# Side-chain requirements of a nanobody at a helical surface of a DUF5082 domain-containing protein

The target was a DUF5082 domain-containing protein from *Lactococcus*, and the binder was a nanobody, a single antibody domain that contacts its target mainly through three loops (CDR1, CDR2 and CDR3). Structures and binding outcomes alike were computed by a prediction model, and nothing was measured in the laboratory.

Target sequence: MEITREEYKKIIEDMLKSLQANKVDVCQKKIGIQSKIDGLLYQRNRFTQNAETIDFLDKNISFINSLDLSELEDWQKASWDENIQQVQAIKPELLDVRNDIEQKLKQHWQELKTADDILQKLDAVIDEYLVLLRK

Starting nanobody sequence: QVQLQESGGGLVQAGGSLRLSCTYSGQTFDIFRLGWFRQAPGKERETVATIVFNTGKAQYADAVKGRFTISRDNAKDTVYLEMNSLKPEDTAVYYCASLTLSRGRLVVDNWGQGTQVTVSS

Here is the predicted structure of the unmutated complex.
Amino acid sequence: MEITREEYKKIIEDMLKSLQANKVDVCQKKIGIQSKIDGLLYQRNRFTQNAETIDFLDKNISFINSLDLSELEDWQKASWDENIQQVQAIKPELLDVRNDIEQKLKQHWQELKTADDILQKLDAVIDEYLVLLRK
Amino acid sequence: QVQLQESGGGLVQAGGSLRLSCTYSGQTFDIFRLGWFRQAPGKERETVATIVFNTGKAQYADAVKGRFTISRDNAKDTVYLEMNSLKPEDTAVYYCASLTLSRGRLVVDNWGQGTQVTVSS
């Protein structure tokens, strides 16, 4: 079965059109993935700063517990105990949130790498078809 | 900054059910928890339920455990409070709130305007 030169050229041009549309779609997906990564990086930085503050407060609890607090009024002691309990309660939740952020970053970085690999393959195939059109 | 808009309040018979919705918008990057609070006439505002923004882990006040469920729909930027087996003592203005960490402490950052829930006997 024979095809004409014009039919052959049309087939290649249709494939190039499809490949370039697919490339645009992958590029748009990359932009969405990068936006999610940027948000997660902001959250990670924000919550890392709070984790450092919580660690500092936690270490100070140990030092303050070594001091003589007998001169404090009952309301001062109760307020101190409440602050300690709040710090101790927040710390494990912040670690869980940090782990969630790290897991999502790993997932999105892999998705970005996959998109880059797809684009590299699409560019290579597009270049091959462009060479075929010149023949 | 986060904007919060509640809806779904109303009048319901004791034993009935109601679902509150809170749509949040704006800069959500600083949200650590979202929550529902309530204030009955002459009483202080109290926590009803909270949910960790990133993980979805929920916490409930003892008075509502087993009857209320907090959940979040990330696609709609909405947090829900499903209220079942309602009692007259659940009557209050219900507020949605965003909670952030400031200097290592959990603080309310923004409040909604509130929605009235009235449970008749």

Residues are numbered sequentially along each chain, so nanobody numbers may differ from standard antibody schemes.

The site is a chemical patchwork on the target's helices. Nonpolar side chains (Phe47, Ile54, Ile90, Leu94, Val97) lie among acidic ones (Glu93, Asp96, Asp100), basic ones (Arg46, Lys104) and neutral polar ones (Asn50, Gln43, Gln86). A binder must therefore cover greasy surface without stranding the charges and polar groups around it. In the starting model, binder Phe32 packed against target Phe47, Glu93, Leu94 and Val97, while binder Arg33 formed a salt bridge with target Glu93. Each mutant below was compared with the working design, meaning the best sequence found up to that point.

## 1. G104A/L106G

Against the working design, G104A/L106G was predicted to leave the nanobody a much poorer binder. Both positions lie in CDR3. Gly104 had made a backbone hydrogen bond to target Asn50; Leu106 had packed against target Ile90 and made a backbone hydrogen bond to Gln86. The mutant gave no reliable pose, so its new contacts could not be read. Glycine has no side chain with which to cover Ile90, which may have contributed, but the two edits were not separated. The working design was unchanged.

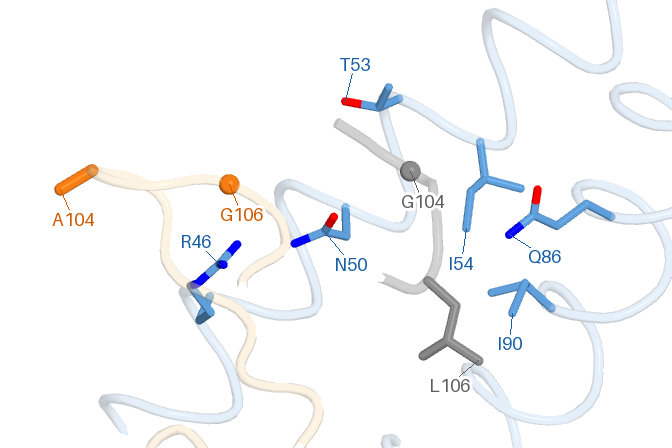
Close-up of G104A/L106G laid onto the earlier design's pose, with the old side chains in gray, the new ones in orange and target residues Arg46, Asn50, Thr53, Ile54, Gln86 and Ile90 in blue. Here and below, any dashes link polar atoms that lie close in one sampled model; the discussion ignores those that don't recur across predictions.

## 2. G104L/L106G

Judged against the same working design, G104L/L106G conferred much diminished binding in the prediction. Here a bulky nonpolar side chain entered at 104, while the leucine at 106 was again removed. No trustworthy placement was obtained, leaving the fate of the contacts with target Asn50, Gln86 and Ile90 unknown. The new leucine evidently did not make up for whatever was lost, and a large side chain at 104 may itself have been hard to fit. The pair was not carried forward.

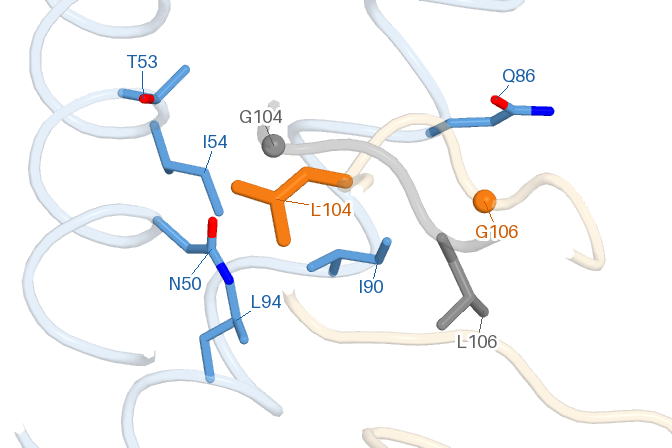
Close-up of G104L/L106G with target residues Asn50, Thr53, Ile54, Gln86, Ile90 and Leu94.

## 3. I31T/T55A

The I31T/T55A mutant was predicted to bind far less strongly than the working design. Ile31, in CDR1, had only grazed target Phe47. Thr55, in CDR2, had packed against target Val97 and Asp100. Alanine is smaller than threonine and lacks its hydroxyl, so poorer packing at 55 is a plausible part of the loss. The mutant's interface could not be modelled with confidence, however, and I31T may have contributed too. The working design kept Ile31 and Thr55.

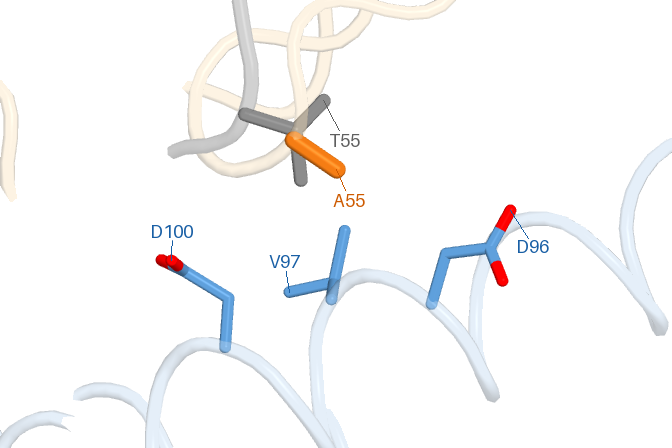
Close-up of T55A with target residues Asp96, Val97 and Asp100.

## 4. D30A

Against the working design, D30A was predicted to leave the nanobody an essentially unchanged binder. Asp30, in CDR1, had formed a salt bridge with target Arg46. Alanine carries no charge and retained only a marginal touch on that arginine. Because this edit was made alone, the comparison is direct: in this sequence, the modelled salt bridge appeared to add little to predicted binding. With no gain to justify it, the edit was not adopted and Asp30 stayed.

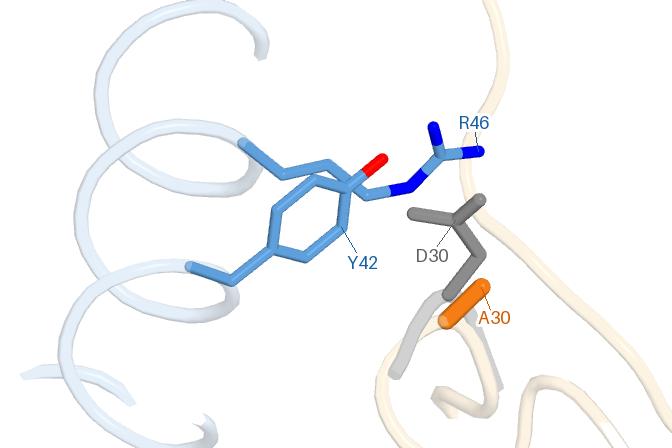
Close-up of D30A with target residues Tyr42 and Arg46.

## 5. T55P/R103K

Judged against the working design, T55P/R103K conferred much diminished binding in the prediction. Thr55 had packed on target Val97 and Asp100, whereas Arg103, in CDR3, had made only slight contact with target Asn50 and Thr53. R103K preserved the positive charge; T55P replaced threonine with a rigid residue that has no hydroxyl. The proline may have disturbed CDR2, but without a dependable pose, or either edit alone, this remains an inference. Neither edit was kept.

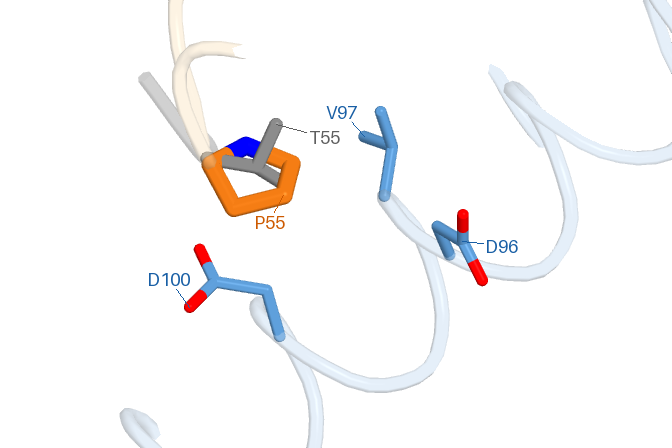
Close-up of T55P with target residues Asp96, Val97 and Asp100.

## 6. S102Q/L106H

The S102Q/L106H mutant was predicted to bind about as strongly as the working design. Both edits fell in CDR3. At 102, glutamine made the same marginal contact with target Asn50 as serine had. At 106, histidine still packed against target Ile90 and gained a hydrogen bond to Glu93, while the backbone hydrogen bond to Gln86 disappeared. The gain and the loss may have roughly offset each other. The working design therefore retained Ser102 and Leu106.

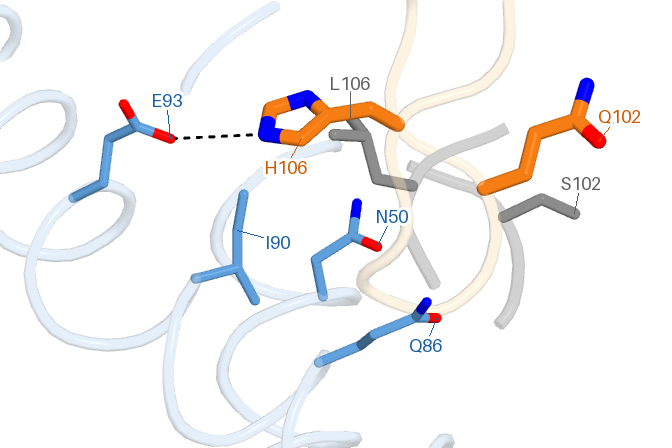
Close-up of S102Q/L106H with target residues Asn50, Gln86, Ile90 and Glu93.

## 7. F32G/R105Y

Against the working design, F32G/R105Y was predicted to leave the nanobody a much poorer binder. Phe32, in CDR1, had packed on target Phe47, Glu93, Leu94 and Val97. Arg105, in CDR3, had hydrogen-bonded to target Asn83 and Gln86. Glycine removed the whole aromatic side chain, and tyrosine replaced a charged group with a neutral one. Loss of nonpolar cover at 32 is a likely contributor, but no confident interface was produced and the edits were not isolated. Both original residues remained.

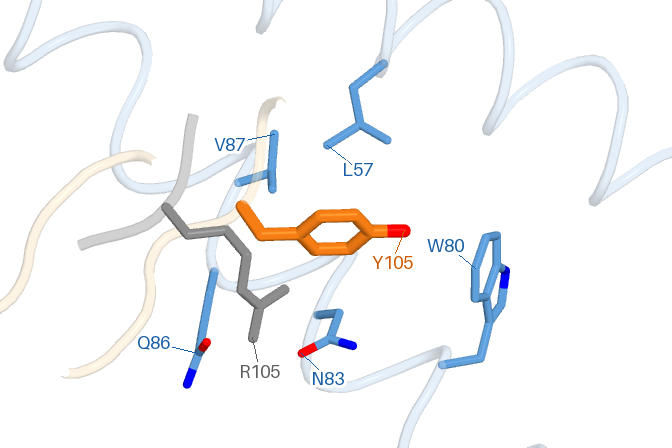
Close-up of R105Y with target residues Leu57, Trp80, Asn83, Gln86 and Val87.

## 8. N54F/S102E

Judged against the working design, N54F/S102E conferred much diminished binding in the prediction. Asn54, in CDR2, had combined a hydrogen bond to target Gln43, packing on Val97 and a backbone hydrogen bond to Lys104. Ser102 had touched target Asn50 only lightly. Phenylalanine is larger than asparagine and cannot form its side-chain hydrogen bonds, so it may have suited this mixed environment poorly. The model gave no firm placement, and S102E added a negative charge whose effect is unknown. Neither edit entered the working design.

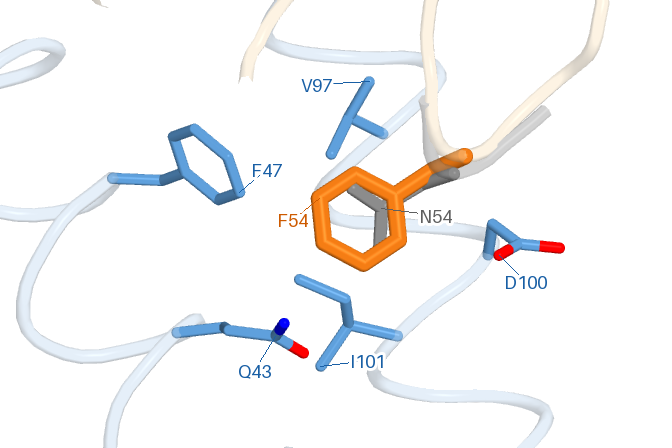
Close-up of N54F with target residues Gln43, Phe47, Val97, Asp100 and Ile101.

## 9. N54R/R105Y

The N54R/R105Y mutant was predicted to bind far less strongly than the working design. N54R put a long, positively charged side chain where the compact asparagine had met target Gln43, Val97 and Lys104. R105Y replaced the arginine that had hydrogen-bonded to target Asn83 and Gln86. Arginine's size, or its charge close to Lys104, may have been unfavorable at 54. The interface was again unresolved, and the separate contributions are unknown. Asn54 and Arg105 were retained.

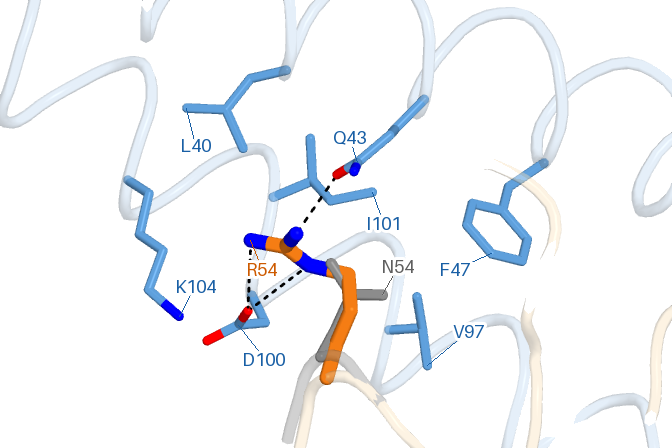
Close-up of N54R with target residues Leu40, Gln43, Phe47, Val97, Asp100, Ile101 and Lys104.

## 10. F53Y

Against the working design, F53Y was predicted to leave the nanobody a better binder. This single edit in CDR2 added a hydroxyl to an aromatic ring, yet residue 53 only brushed target Gln43 both before and after. Elsewhere, binder Asp30 gained a hydrogen bond to target Tyr42 and packed against it, while binder Gln59 lost its hydrogen bond to Glu93. These mixed changes do not clearly explain the gain. F53Y was carried forward, making Tyr53 part of the working design.

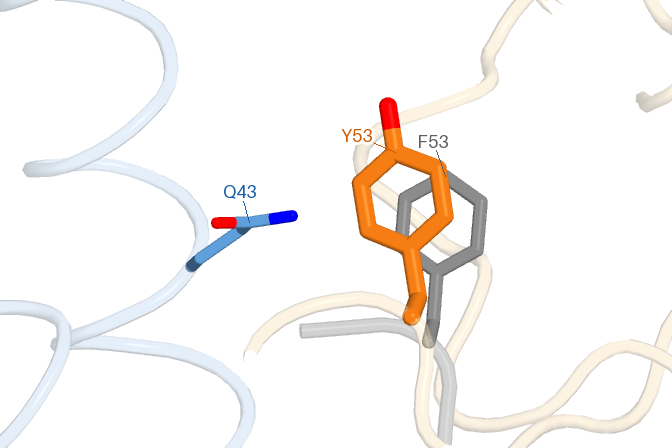
Close-up of F53Y with target residue Gln43.

## 11. F29L/V52I

Judged against the working design with Tyr53, F29L/V52I conferred improved binding in the prediction. In CDR1, Leu29 packed against the same target residues as Phe29 had: Gly39, Tyr42 and Gln43. In CDR2, Ile52 kept valine's packing on target Glu93. Binder Gln59 regained its hydrogen bond to Glu93, and binder Leu101 packed on Asn50. Slightly better packing from the altered side-chain sizes is possible, but the credit cannot be divided between the edits. Both were carried forward.

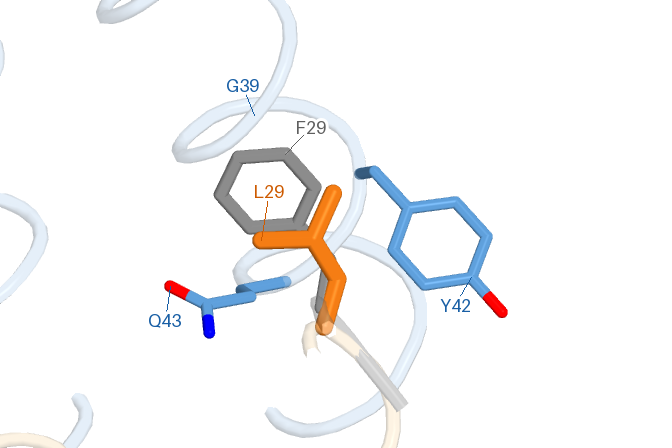
Close-up of F29L with target residues Gly39, Tyr42 and Gln43.

## 12. L29F/Y53F

The L29F/Y53F mutant was predicted to bind less strongly than the working design. It restored the original phenylalanines at 29 and 53 while keeping Ile52. Phe29 still packed on target Gly39 and Tyr42 but no longer on Gln43; Phe53, like Tyr53, made only slight contact with Gln43. The lost packing at 29 may have mattered, as may the missing hydroxyl at 53, and the pair does not say which weighed more. Leu29 and Tyr53 stayed.

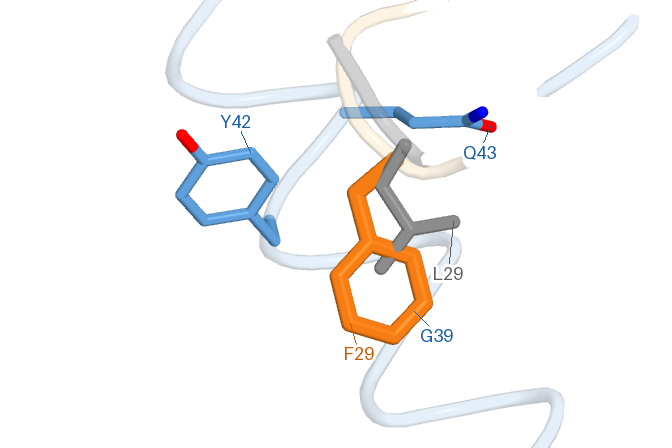
Close-up of L29F with target residues Gly39, Tyr42 and Gln43.

## 13. T100I/S102D

Against the working design, T100I/S102D was predicted to leave the nanobody a better binder. Both edits were in CDR3. Thr100 had hydrogen-bonded to target Arg46; isoleucine gave up that bond and retained only a faint contact. Ser102 had no steady contact in the preceding model, whereas Asp102 lightly touched target Asn50. The listed contacts do not account for the improvement, since a defined bond was exchanged for marginal ones. Both edits were carried forward, with no basis for crediting either alone.

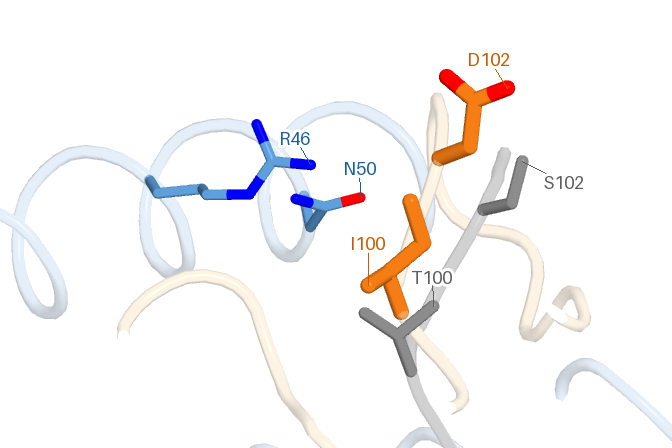
Close-up of T100I/S102D with target residues Arg46 and Asn50.

## 14. R103N

Judged against the working design, R103N conferred essentially no change in binding in the prediction. Arg103 sat in CDR3 at the margin of the interface, grazing target Asn50 and Thr53, and asparagine did the same. The edit removed a positive charge and shortened the side chain. That this made little difference is consistent with a residue that contributed little to begin with. Arg103 was left in place.

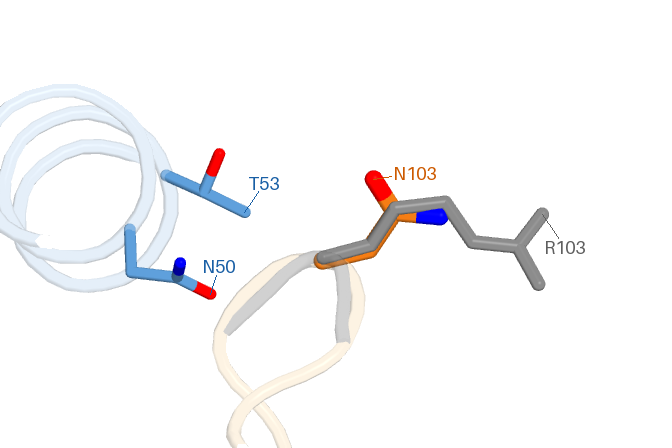
Close-up of R103N with target residues Asn50 and Thr53.

## 15. L29I

The L29I mutant was predicted to bind less strongly than the working design. Isoleucine has the same atoms as leucine but branches closer to the backbone. It kept the packing on target Gly39, Tyr42 and Gln43, as well as the backbone hydrogen bond to Gln43. The listed contacts therefore do not explain the loss; a subtler difference in side-chain fit is possible. Leu29 remained in the working design.

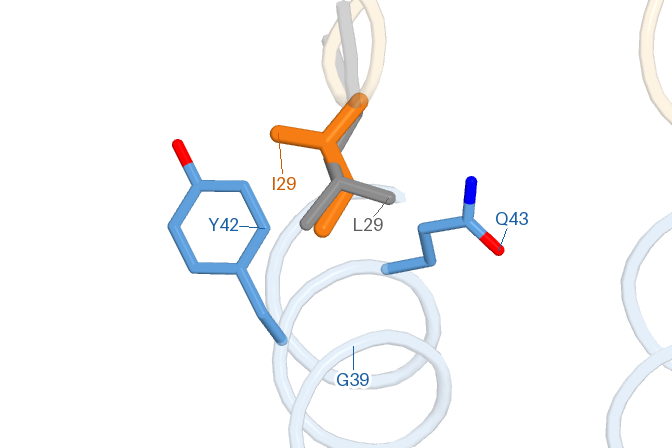
Close-up of L29I with target residues Gly39, Tyr42 and Gln43.

## 16. L29A

Against the working design, L29A was predicted to leave the nanobody a poorer binder. Alanine packed only on target Tyr42, losing leucine's contacts with Gly39 and Gln43 and the backbone hydrogen bond to Gln43. Binder Leu101 also lost its backbone hydrogen bond to target Arg46. Alanine's small side chain probably left part of this surface uncovered. The edit was rejected, and Leu29 was kept.

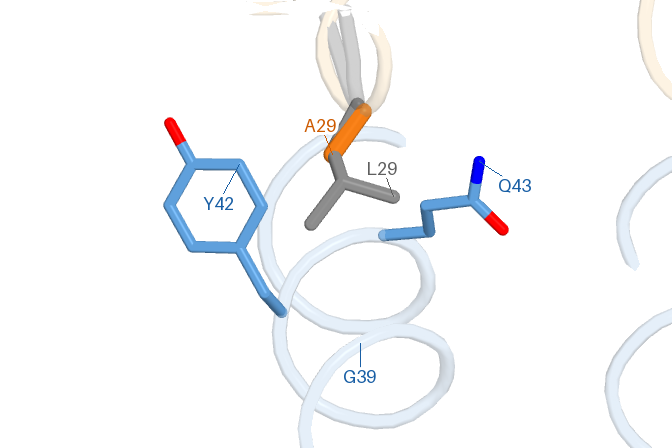
Close-up of L29A with target residues Gly39, Tyr42 and Gln43.

## The best design

The best design overall was the one formed at mutant 13. It carried F29L, V52I, F53Y, T100I and S102D, and was predicted to bind far better than the starting nanobody, although its modelled interface was only moderately confident.

Final nanobody sequence: QVQLQESGGGLVQAGGSLRLSCTYSGQTLDIFRLGWFRQAPGKERETVATIIYNTGKAQYADAVKGRFTISRDNAKDTVYLEMNSLKPEDTAVYYCASLILDRGRLVVDNWGQGTQVTVSS

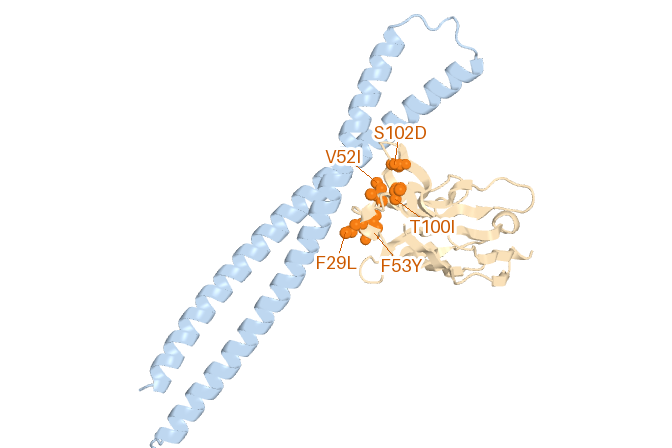
The whole final complex, with the target in pale blue, the nanobody in pale orange and the side chains that differ from the start as orange spheres.

## What this target wants from a binder

The predictions favor a nonpolar core with polar contacts around it. At position 32, an aromatic side chain covers target Phe47, Leu94 and Val97; the only mutant lacking it fared much worse, though R105Y was also present. At 29, leucine is the best-supported choice. Isoleucine and alanine were each predicted to be worse alone, while the evidence against phenylalanine comes only from paired edits.

In CDR2, the predictions favor tyrosine at 53, compact and polar asparagine at 54, and threonine at 55. The first rests on a single edit, the other two on paired ones. Large replacements at 54, and alanine or proline at 55, are best avoided on present evidence. Isoleucine at 52 came in with F29L, so its own value is unproven.

In CDR3, glycine at 104 and a side chain able to cover target Ile90 at 106 look advisable. Histidine at 106 was tolerated alongside S102Q, whereas glycine appeared only in much poorer mutants that also changed 104. Arginine at 105 is a cautious choice, because tyrosine was tried only with other disruptive edits. Isoleucine at 100 and aspartate at 102 are favored as a pair. Position 103 seems permissive, at least toward asparagine.

Finally, a visible contact is not always a valuable one. Losing the salt bridge from Asp30 to target Arg46 changed little in the starting sequence, though it was not retested after Asp30 had also engaged Tyr42. Conversely, F53Y helped in the prediction while its own contact hardly changed. Contacts are best treated as clues to be tested by single edits, and these predictions as hypotheses for the laboratory.